An aspartate on a strand of the target, a DUF1566 domain-containing protein from Vibrio, lies against two arginines from the long CDR-H3 loop of the starting antibody Fv. Every structure and every shift in binding described here comes from computation, not experiment.

Target: TATITVTPTGLLSGVTTGSTILTAKKDGITSNTVDVNVNMCSSLAGVCIDILYAGYDTVYANSPSKAFLDSIGGSAASGISNENDTHGPTGQFYTYTWDEANAVCDTYNTHSVGGLTNWRLATAAEMQSVFNTFGNMFTAHGWPTLYGYWTTTPNSDRYYTVRLYDGYAQSYTPNNTSYVSCISK

Starting antibody: VH: QVQLQQSGAEVKKPGESLKISCKGSGYSFTKLWIGWVRQMPGKGLEWMGIIRLGDSDTRYSPSFQGQVTISADKSISTAYMQWSSLKASDTAMYYCARQMLFKRIRVPLGVPVYFGIWGQGTMVTVSS VL: DIQMTQSPSTLSASVGDRVTITCRASQSISNYLAWYQQKPGKAPKLLIYQASNLQSGVPSRFSGSESGTEFTLTISSLQPDDFATYYCQQGYSNPLTFGQGTKLEIK

Backbone model:
Amino acid sequence: TATITVTPTGLLSGVTTGSTILTAKKDGITSNTVDVNVNMCSSLAGVCIDILYAGYDTVYANSPSKAFLDSIGGSAASGISNENDTHGPTGQFYTYTWDEANAVCDTYNTHSVGGLTNWRLATAAEMQSVFNTFGNMFTAHGWPTLYGYWTTTPNSDRYYTVRLYDGYAQSYTPNNTSYVSCISK
Amino acid sequence: QVQLQQSGAEVKKPGESLKISCKGSGYSFTKLWIGWVRQMPGKGLEWMGIIRLGDSDTRYSPSFQGQVTISADKSISTAYMQWSSLKASDTAMYYCARQMLFKRIRVPLGVPVYFGIWGQGTMVTVSS
Amino acid sequence: DIQMTQSPSTLSASVGDRVTITCRASQSISNYLAWYQQKPGKAPKLLIYQASNLQSGVPSRFSGSESGTEFTLTISSLQPDDFATYYCQQGYSNPLTFGQGTKLEIK
Repeated sequence: TATITVTPTGLLSGVTTGSTILTAKKDGITSNTVDVNVNMCSSLAGVCIDILYAGYDTVYANSPSKAFLDSIGGSAASGISNENDTHGPTGQFYTYTWDEANAVCDTYNTHSVGGLTNWRLATAAEMQSVFNTFGNMFTAHGWPTLYGYWTTTPNSDRYYTVRLYDGYAQSYTPNNTSYVSCISK
Repeated sequence: QVQLQQSGAEVKKPGESLKISCKGSGYSFTKLWIGWVRQMPGKGLEWMGIIRLGDSDTRYSPSFQGQVTISADKSISTAYMQWSSLKASDTAMYYCARQMLFKRIRVPLGVPVYFGIWGQGTMVTVSS
Repeated sequence: DIQMTQSPSTLSASVGDRVTITCRASQSISNYLAWYQQKPGKAPKLLIYQASNLQSGVPSRFSGSESGTEFTLTISSLQPDDFATYYCQQGYSNPLTFGQGTKLEIK
């Protein structure tokens, strides 16, 4: 199938060729299931959100651009990042304290983003699974990666972020600002 | 391969109850919608409602709200449609269909609902 | 509610003809439009999604296009297997709605 590599933490089995792993995981789903990649908008820096399935019934969304979040009425954000086509698509992305990141996911629930209403902040393991599955999320899917992505996984009075450029996990105090990927499980 | 298998044809009298089923085989995506579509003899397709298998979130067409009950049992990957009291005007072919899966889609807000996989249909005949 | 109006209701054509079926939405639906083919006694089959994208396994003689709220299904060279009823459907908002159908008959 596609060029996607499967990871051990959120997904199954040892890695073979990327197509082999994905096929082996889809028991009984072959001929009438359509795996389709569709772009109804061109850049995730615009009014645009990526709805991405990663394994069994797990859905991720990128950190929202300023334009996208404003288009659904906004949510509190303490910072702005200017991506410049090095670590993300050119444009503005809000950055969030830890509390603000959780509130983004609540805002998604209110507006049924992607037709889903059970969005939440991911754990560090869940965010690392995104990187392990797809690699650098800017090159793979056009996500902003200049900042790490907040998680719910605590480290004392801090929470882990996962940098989706290279998979690196680091913890910060909750008043720092970073990106958010809301997950639906 | 993913298929939707519907229960067999039914011949009923007015006033009787009926529950028909739509069972998915193969991998079941709990975030996708299963829709029900009515086709009266010689007529077009009418959307009746949808249910999301994973949490039973159910949405009805205003034309069918209160006239049928759509439900699901995710443990056996089955959706149901149920009438408490059939009428002769309920005579029709009833299809179930599953939302097309988009493995990755960029949207300005919501994901479209199209029906990529269809059951074979259940003919329901209600006559005295 | 979004109404989908198809035309014509019936279309007679010969093998080899180029045929065009139209569907108009009562309001903007972006490109959230699907086309289905249905043969007598059979379930509908998805042909086109997002107004112009062919479903896997659908012959290339089928195509879809859009202009504003008007959507067009074209069969470039009609084949015997193409005589069927065609429906459009908006996937934009609930309640989901179908057009009334276009029956394509042998001339």

Numbering runs sequentially along each chain, making that aspartate target D50.

Problem: Heavy-chain Y27 in CDR-H1 rests on target Y56, and light-chain Y32 in CDR-L1 on target M40. What do Y27->Q and Y32->W do?

Solution: The modelled interface deteriorates sharply, and no reliable pose emerges. Glutamine gives up a ring and tryptophan may crowd the methionine, so either could be responsible.

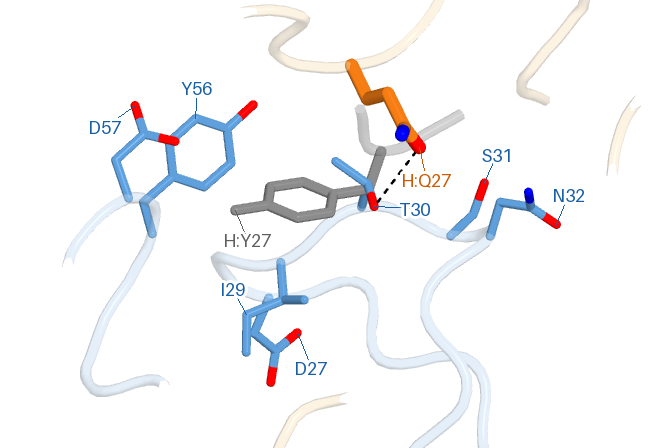
Heavy-chain Y27->Q near target N32, Y56 and D57, with the old side chain gray, the new one orange and target residues blue. The close-ups each come from a single predicted structure, whose polar contacts are dashed; the text follows the consensus of the predictions, so the two can differ.

Problem: In CDR-H3, heavy-chain L101 lies against target Y53, while heavy-chain G116 has no lasting target contact. How do L101->F and G116->A fare?

Solution: The modelled interface improves, and this mutant becomes the running best. F101 reaches both target Y53 and Y56, suggesting that a ring suits these tyrosines. A116 makes no steady contact but could help indirectly.

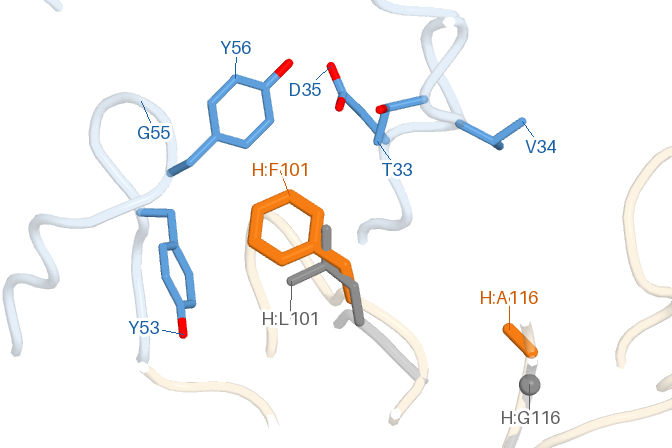
Heavy-chain L101->F and G116->A near target Y53 and Y56.

Problem: Heavy-chain K103 in CDR-H3 forms a salt bridge with target D35 and backbone hydrogen bonds with V36 and Y53. Light-chain L54 in CDR-L2 has no steady contact. What follows from K103->E with L54->G?

Solution: This mutant is inferior by the score. The pose shifts, and E103 hydrogen-bonds to target N37 and H141 but sits near D50, where like charges probably repel. G54 gains no contact.

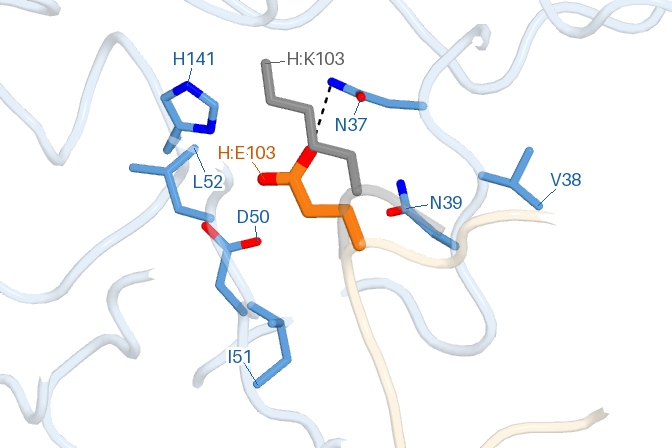
Heavy-chain K103->E near target N37, D50 and H141, with the old binder laid onto the new pose.

Problem: Heavy-chain L109 in CDR-H3 touches target V113 and bonds to the backbone of G114. What if L109->F accompanies heavy-chain K103->E, at the lysine facing target D35?

Solution: The modelled interface deteriorates greatly. E103 now faces the like charge of D35, and F109 trades the leucine's contacts for target I72. Repulsion and a displaced loop may both contribute.

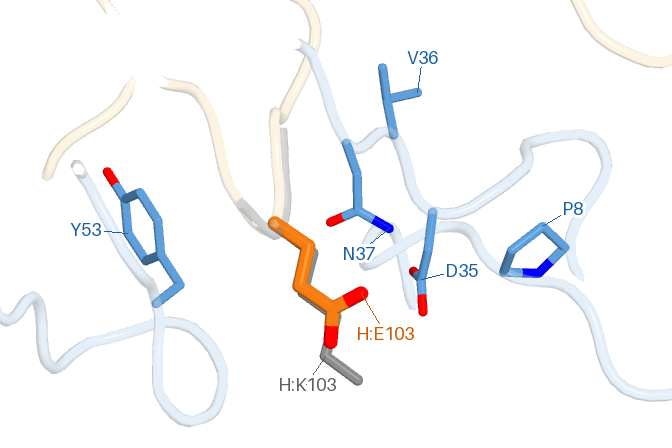
Heavy-chain K103->E beside target D35, V36 and Y53.

Problem: Heavy-chain F29 in CDR-H1 leans on target Y56. Heavy-chain R104 in CDR-H3 salt-bridges target D50 and pairs with the backbone of V36 and V38. Where do F29->P and R104->Y lead?

Solution: By the score, the result is inferior. The antibody binds in a different pose, with P29 on target Y53 and Y104 against N39, C48 and D50. Tyrosine cannot replace the salt bridge, which may explain the move.

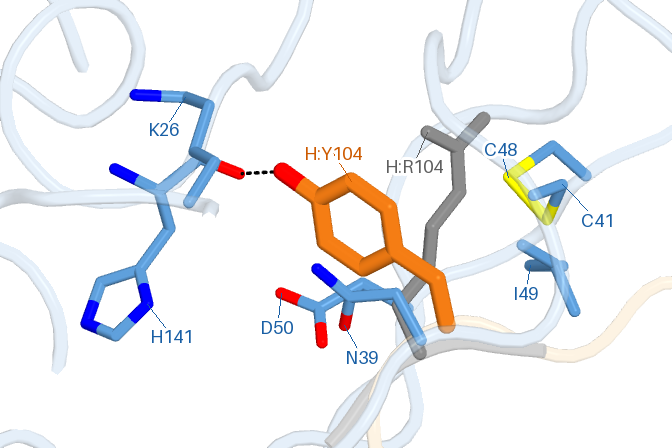
Heavy-chain R104->Y near target N39, C48 and D50, with the old binder laid onto the new pose.

Problem: In CDR-H3, heavy-chain V111 nestles against target I51 and G114, and heavy-chain P112 against target M40. What about V111->L and P112->L?

Solution: The mutant is far inferior by the score and has no trustworthy pose. Both swaps stay hydrophobic, so extra bulk or the loss of proline's rigidity is a plausible cause.

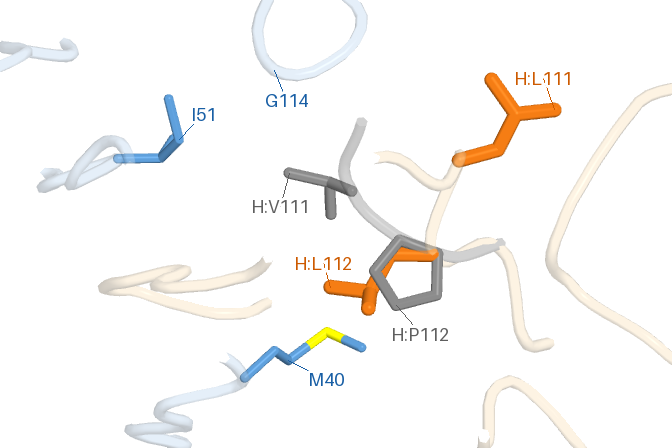
Heavy-chain V111->L and P112->L near target M40, I51 and G114, laid onto the earlier design's pose.

Problem: Heavy-chain R52 in CDR-H2 hydrogen-bonds to the backbone of target G115. How does R52->W fare alongside heavy-chain R104->Y, at the arginine paired with target D50?

Solution: The modelled interface deteriorates severely, leaving the pose uncertain. Both mutants carrying Y104 fall behind, which hints that D50 favors arginine here, though neither isolates the swap.

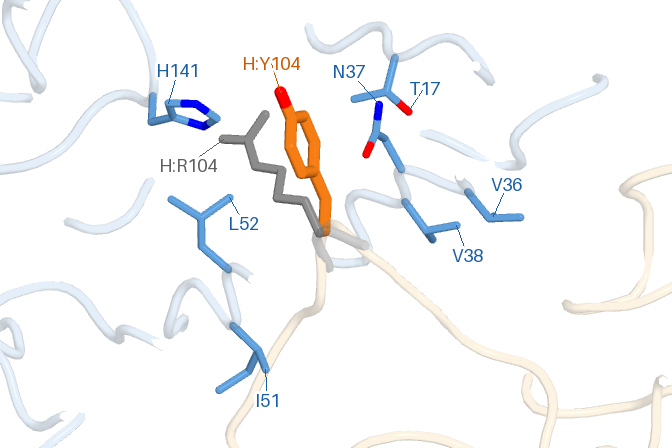
Heavy-chain R104->Y near target V36, V38 and H141, laid onto the earlier design's pose.

Problem: Heavy-chain S28 in CDR-H1 grazes target D57, and heavy-chain G110 in CDR-H3 grazes target G114 and G115. What comes of S28->P and G110->P?

Solution: By the score, this pair is much inferior. The pose shifts: P28 still grazes D57, P110 loses touch, and heavy-chain T30 drops its hydrogen bond to D57. Proline may forbid a backbone shape that one of the loops needs.

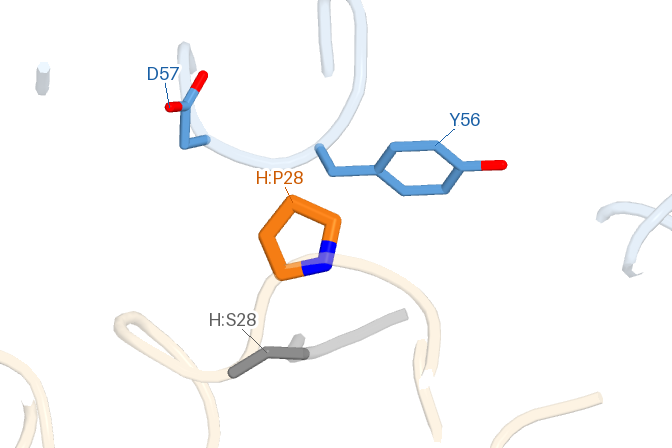
Heavy-chain S28->P near target Y56 and D57.

Problem: Heavy-chain I105 in CDR-H3 sits among target V38, M40 and I51, and heavy-chain P112 also meets M40. What happens with I105->K and P112->E?

Solution: A steep deterioration of the modelled interface follows, with no dependable pose. Charges on this hydrophobic patch would probably be costly to bury.

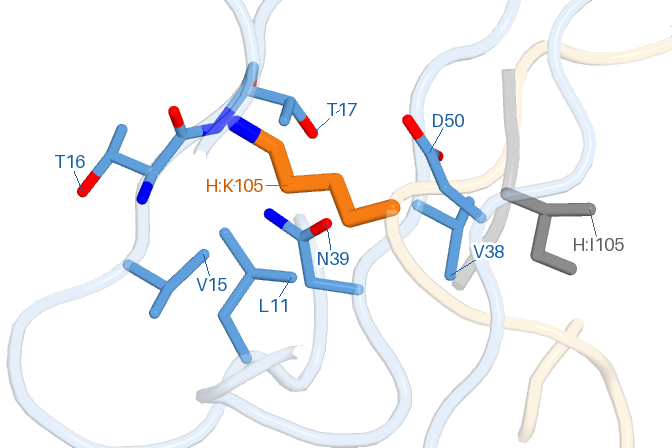
Heavy-chain I105->K near target V38, N39 and D50, laid onto the earlier design's pose.

Problem: Heavy-chain K103 bridges to target D35, and light-chain N31 in CDR-L1 brushes target M40. What do K103->P and N31->E bring?

Solution: The mutant is superior by the score and becomes the running best. P103 keeps the backbone bond to target Y53 but loses the salt bridge, while E31 makes no steady contact. The contacts do not explain the gain; proline may stiffen the loop. The earlier trouble with glutamate thus looks more like repulsion than a missing lysine.

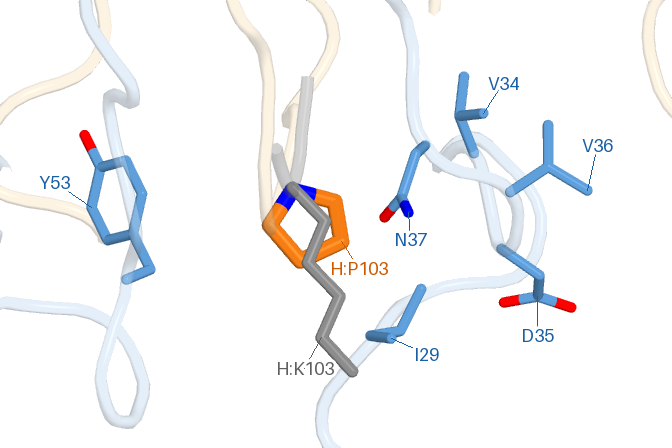
Heavy-chain K103->P beside target D35, V36 and Y53.

Problem: In CDR-H3, heavy-chain F102 covers target V38. Heavy-chain R106 lies along target N39, L44, C48 and D50, hydrogen-bonding to the backbone of S42 and H141. What of F102->Y with R106->A?

Solution: The modelled interface deteriorates drastically, and no pose is credible. Alanine presumably leaves the arginine's pocket empty, though the added hydroxyl could also hurt.

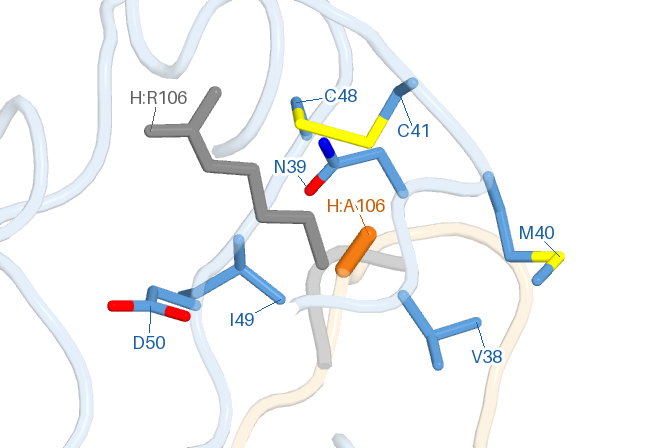
Heavy-chain R106->A near target N39, C48 and D50, laid onto the earlier design's pose.

Problem: Take the same residues, heavy-chain F102 on target V38 and heavy-chain R106 beside target D50. How do F102->A and R106->Y compare with the running best?

Solution: They are far inferior by the score. In a shifted pose, Y106 fills the same pocket but lacks the bond to target S42, and A102 leaves V38. Bulk alone may not replace arginine, but the lost phenylalanine confounds that reading.

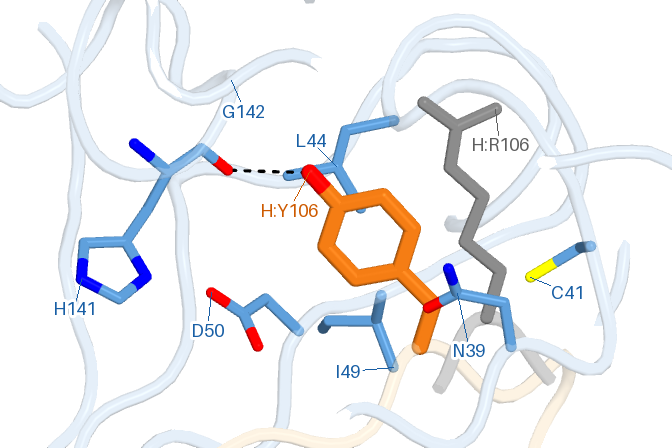
Heavy-chain R106->Y among target N39, L44, D50 and H141.

Problem: Heavy-chain F29 rests on target Y56, while heavy-chain R98 at the base of CDR-H3 skims target T33. What results from F29->N and R98->Q?

Solution: The modelled interface deteriorates. N29 only skims target Y53 and Y56, and Q98 has no lasting contact. As with proline at 29, losing the ring against Y56 is a likely cost.

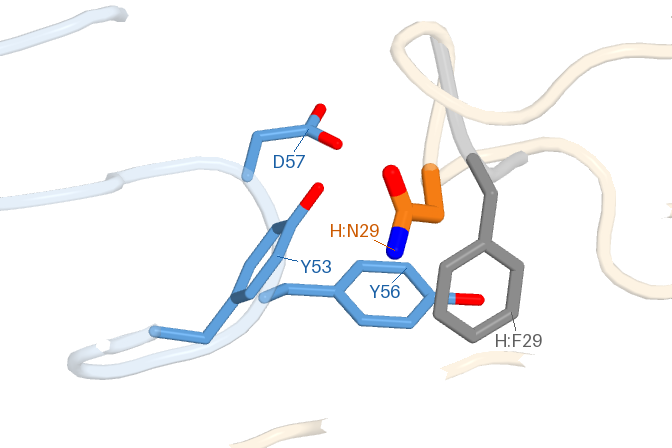
Heavy-chain F29->N near target Y53, Y56 and D57, with the old binder laid onto the new pose.

Problem: Heavy-chain T30 in CDR-H1 now only brushes target D57, and heavy-chain Y114 in CDR-H3 has no steady contact. What do T30->P and Y114->F do?

Solution: The modelled interface improves, giving a new running best. P30 settles against target Y56 and D57, and neighboring heavy-chain K31 gains bonds to the backbone of target D57 and S184, while heavy-chain Y27 leaves Y56. F114 stays out of contact, so proline is the likelier, though unproven, contributor.

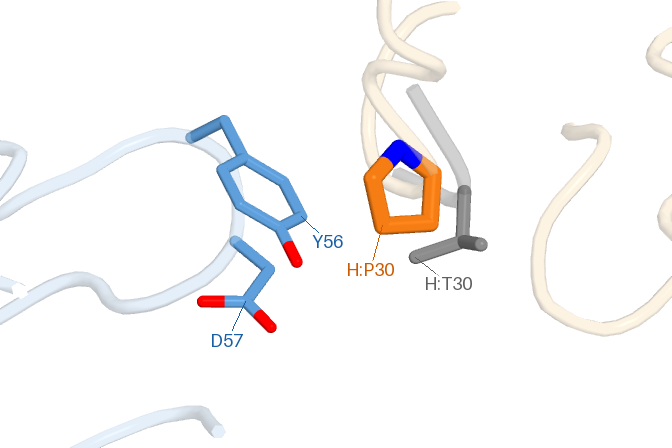
Heavy-chain T30->P beside target Y56 and D57.

This mutant is the overall best, far superior to the start by the score, with a confidently predicted interface. It carries heavy-chain T30->P, L101->F, K103->P, Y114->F and G116->A, plus light-chain N31->E.

Final antibody: VH: QVQLQQSGAEVKKPGESLKISCKGSGYSFPKLWIGWVRQMPGKGLEWMGIIRLGDSDTRYSPSFQGQVTISADKSISTAYMQWSSLKASDTAMYYCARQMFFPRIRVPLGVPVFFAIWGQGTMVTVSS VL: DIQMTQSPSTLSASVGDRVTITCRASQSISEYLAWYQQKPGKAPKLLIYQASNLQSGVPSRFSGSESGTEFTLTISSLQPDDFATYYCQQGYSNPLTFGQGTKLEIK

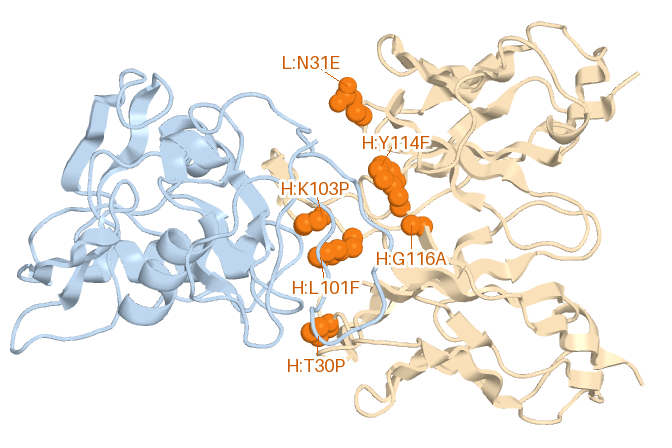
The final complex, with the target pale blue, the binder pale orange and side chains that differ from the start as orange spheres.

The predictions favor a CDR-H3 whose backbone pairs with target V38, M40, I49, I51 and Y53, with arginines at heavy-chain 104 and 106 beside target D50. They favor compact hydrophobic residues at heavy-chain 105, 111 and 112 against target V38, M40 and I51, leucine at 109 and phenylalanine at 102. Around target Y53 and Y56, they prefer phenylalanines at heavy-chain 29 and 101 and prolines at 30 and 103.

Since every swap came with a partner, the warnings are tentative: avoid acids near target D35 and D50, charge or extra bulk on the hydrophobic patch, replacing the paired arginines, and proline at heavy-chain 28, 29 or 110.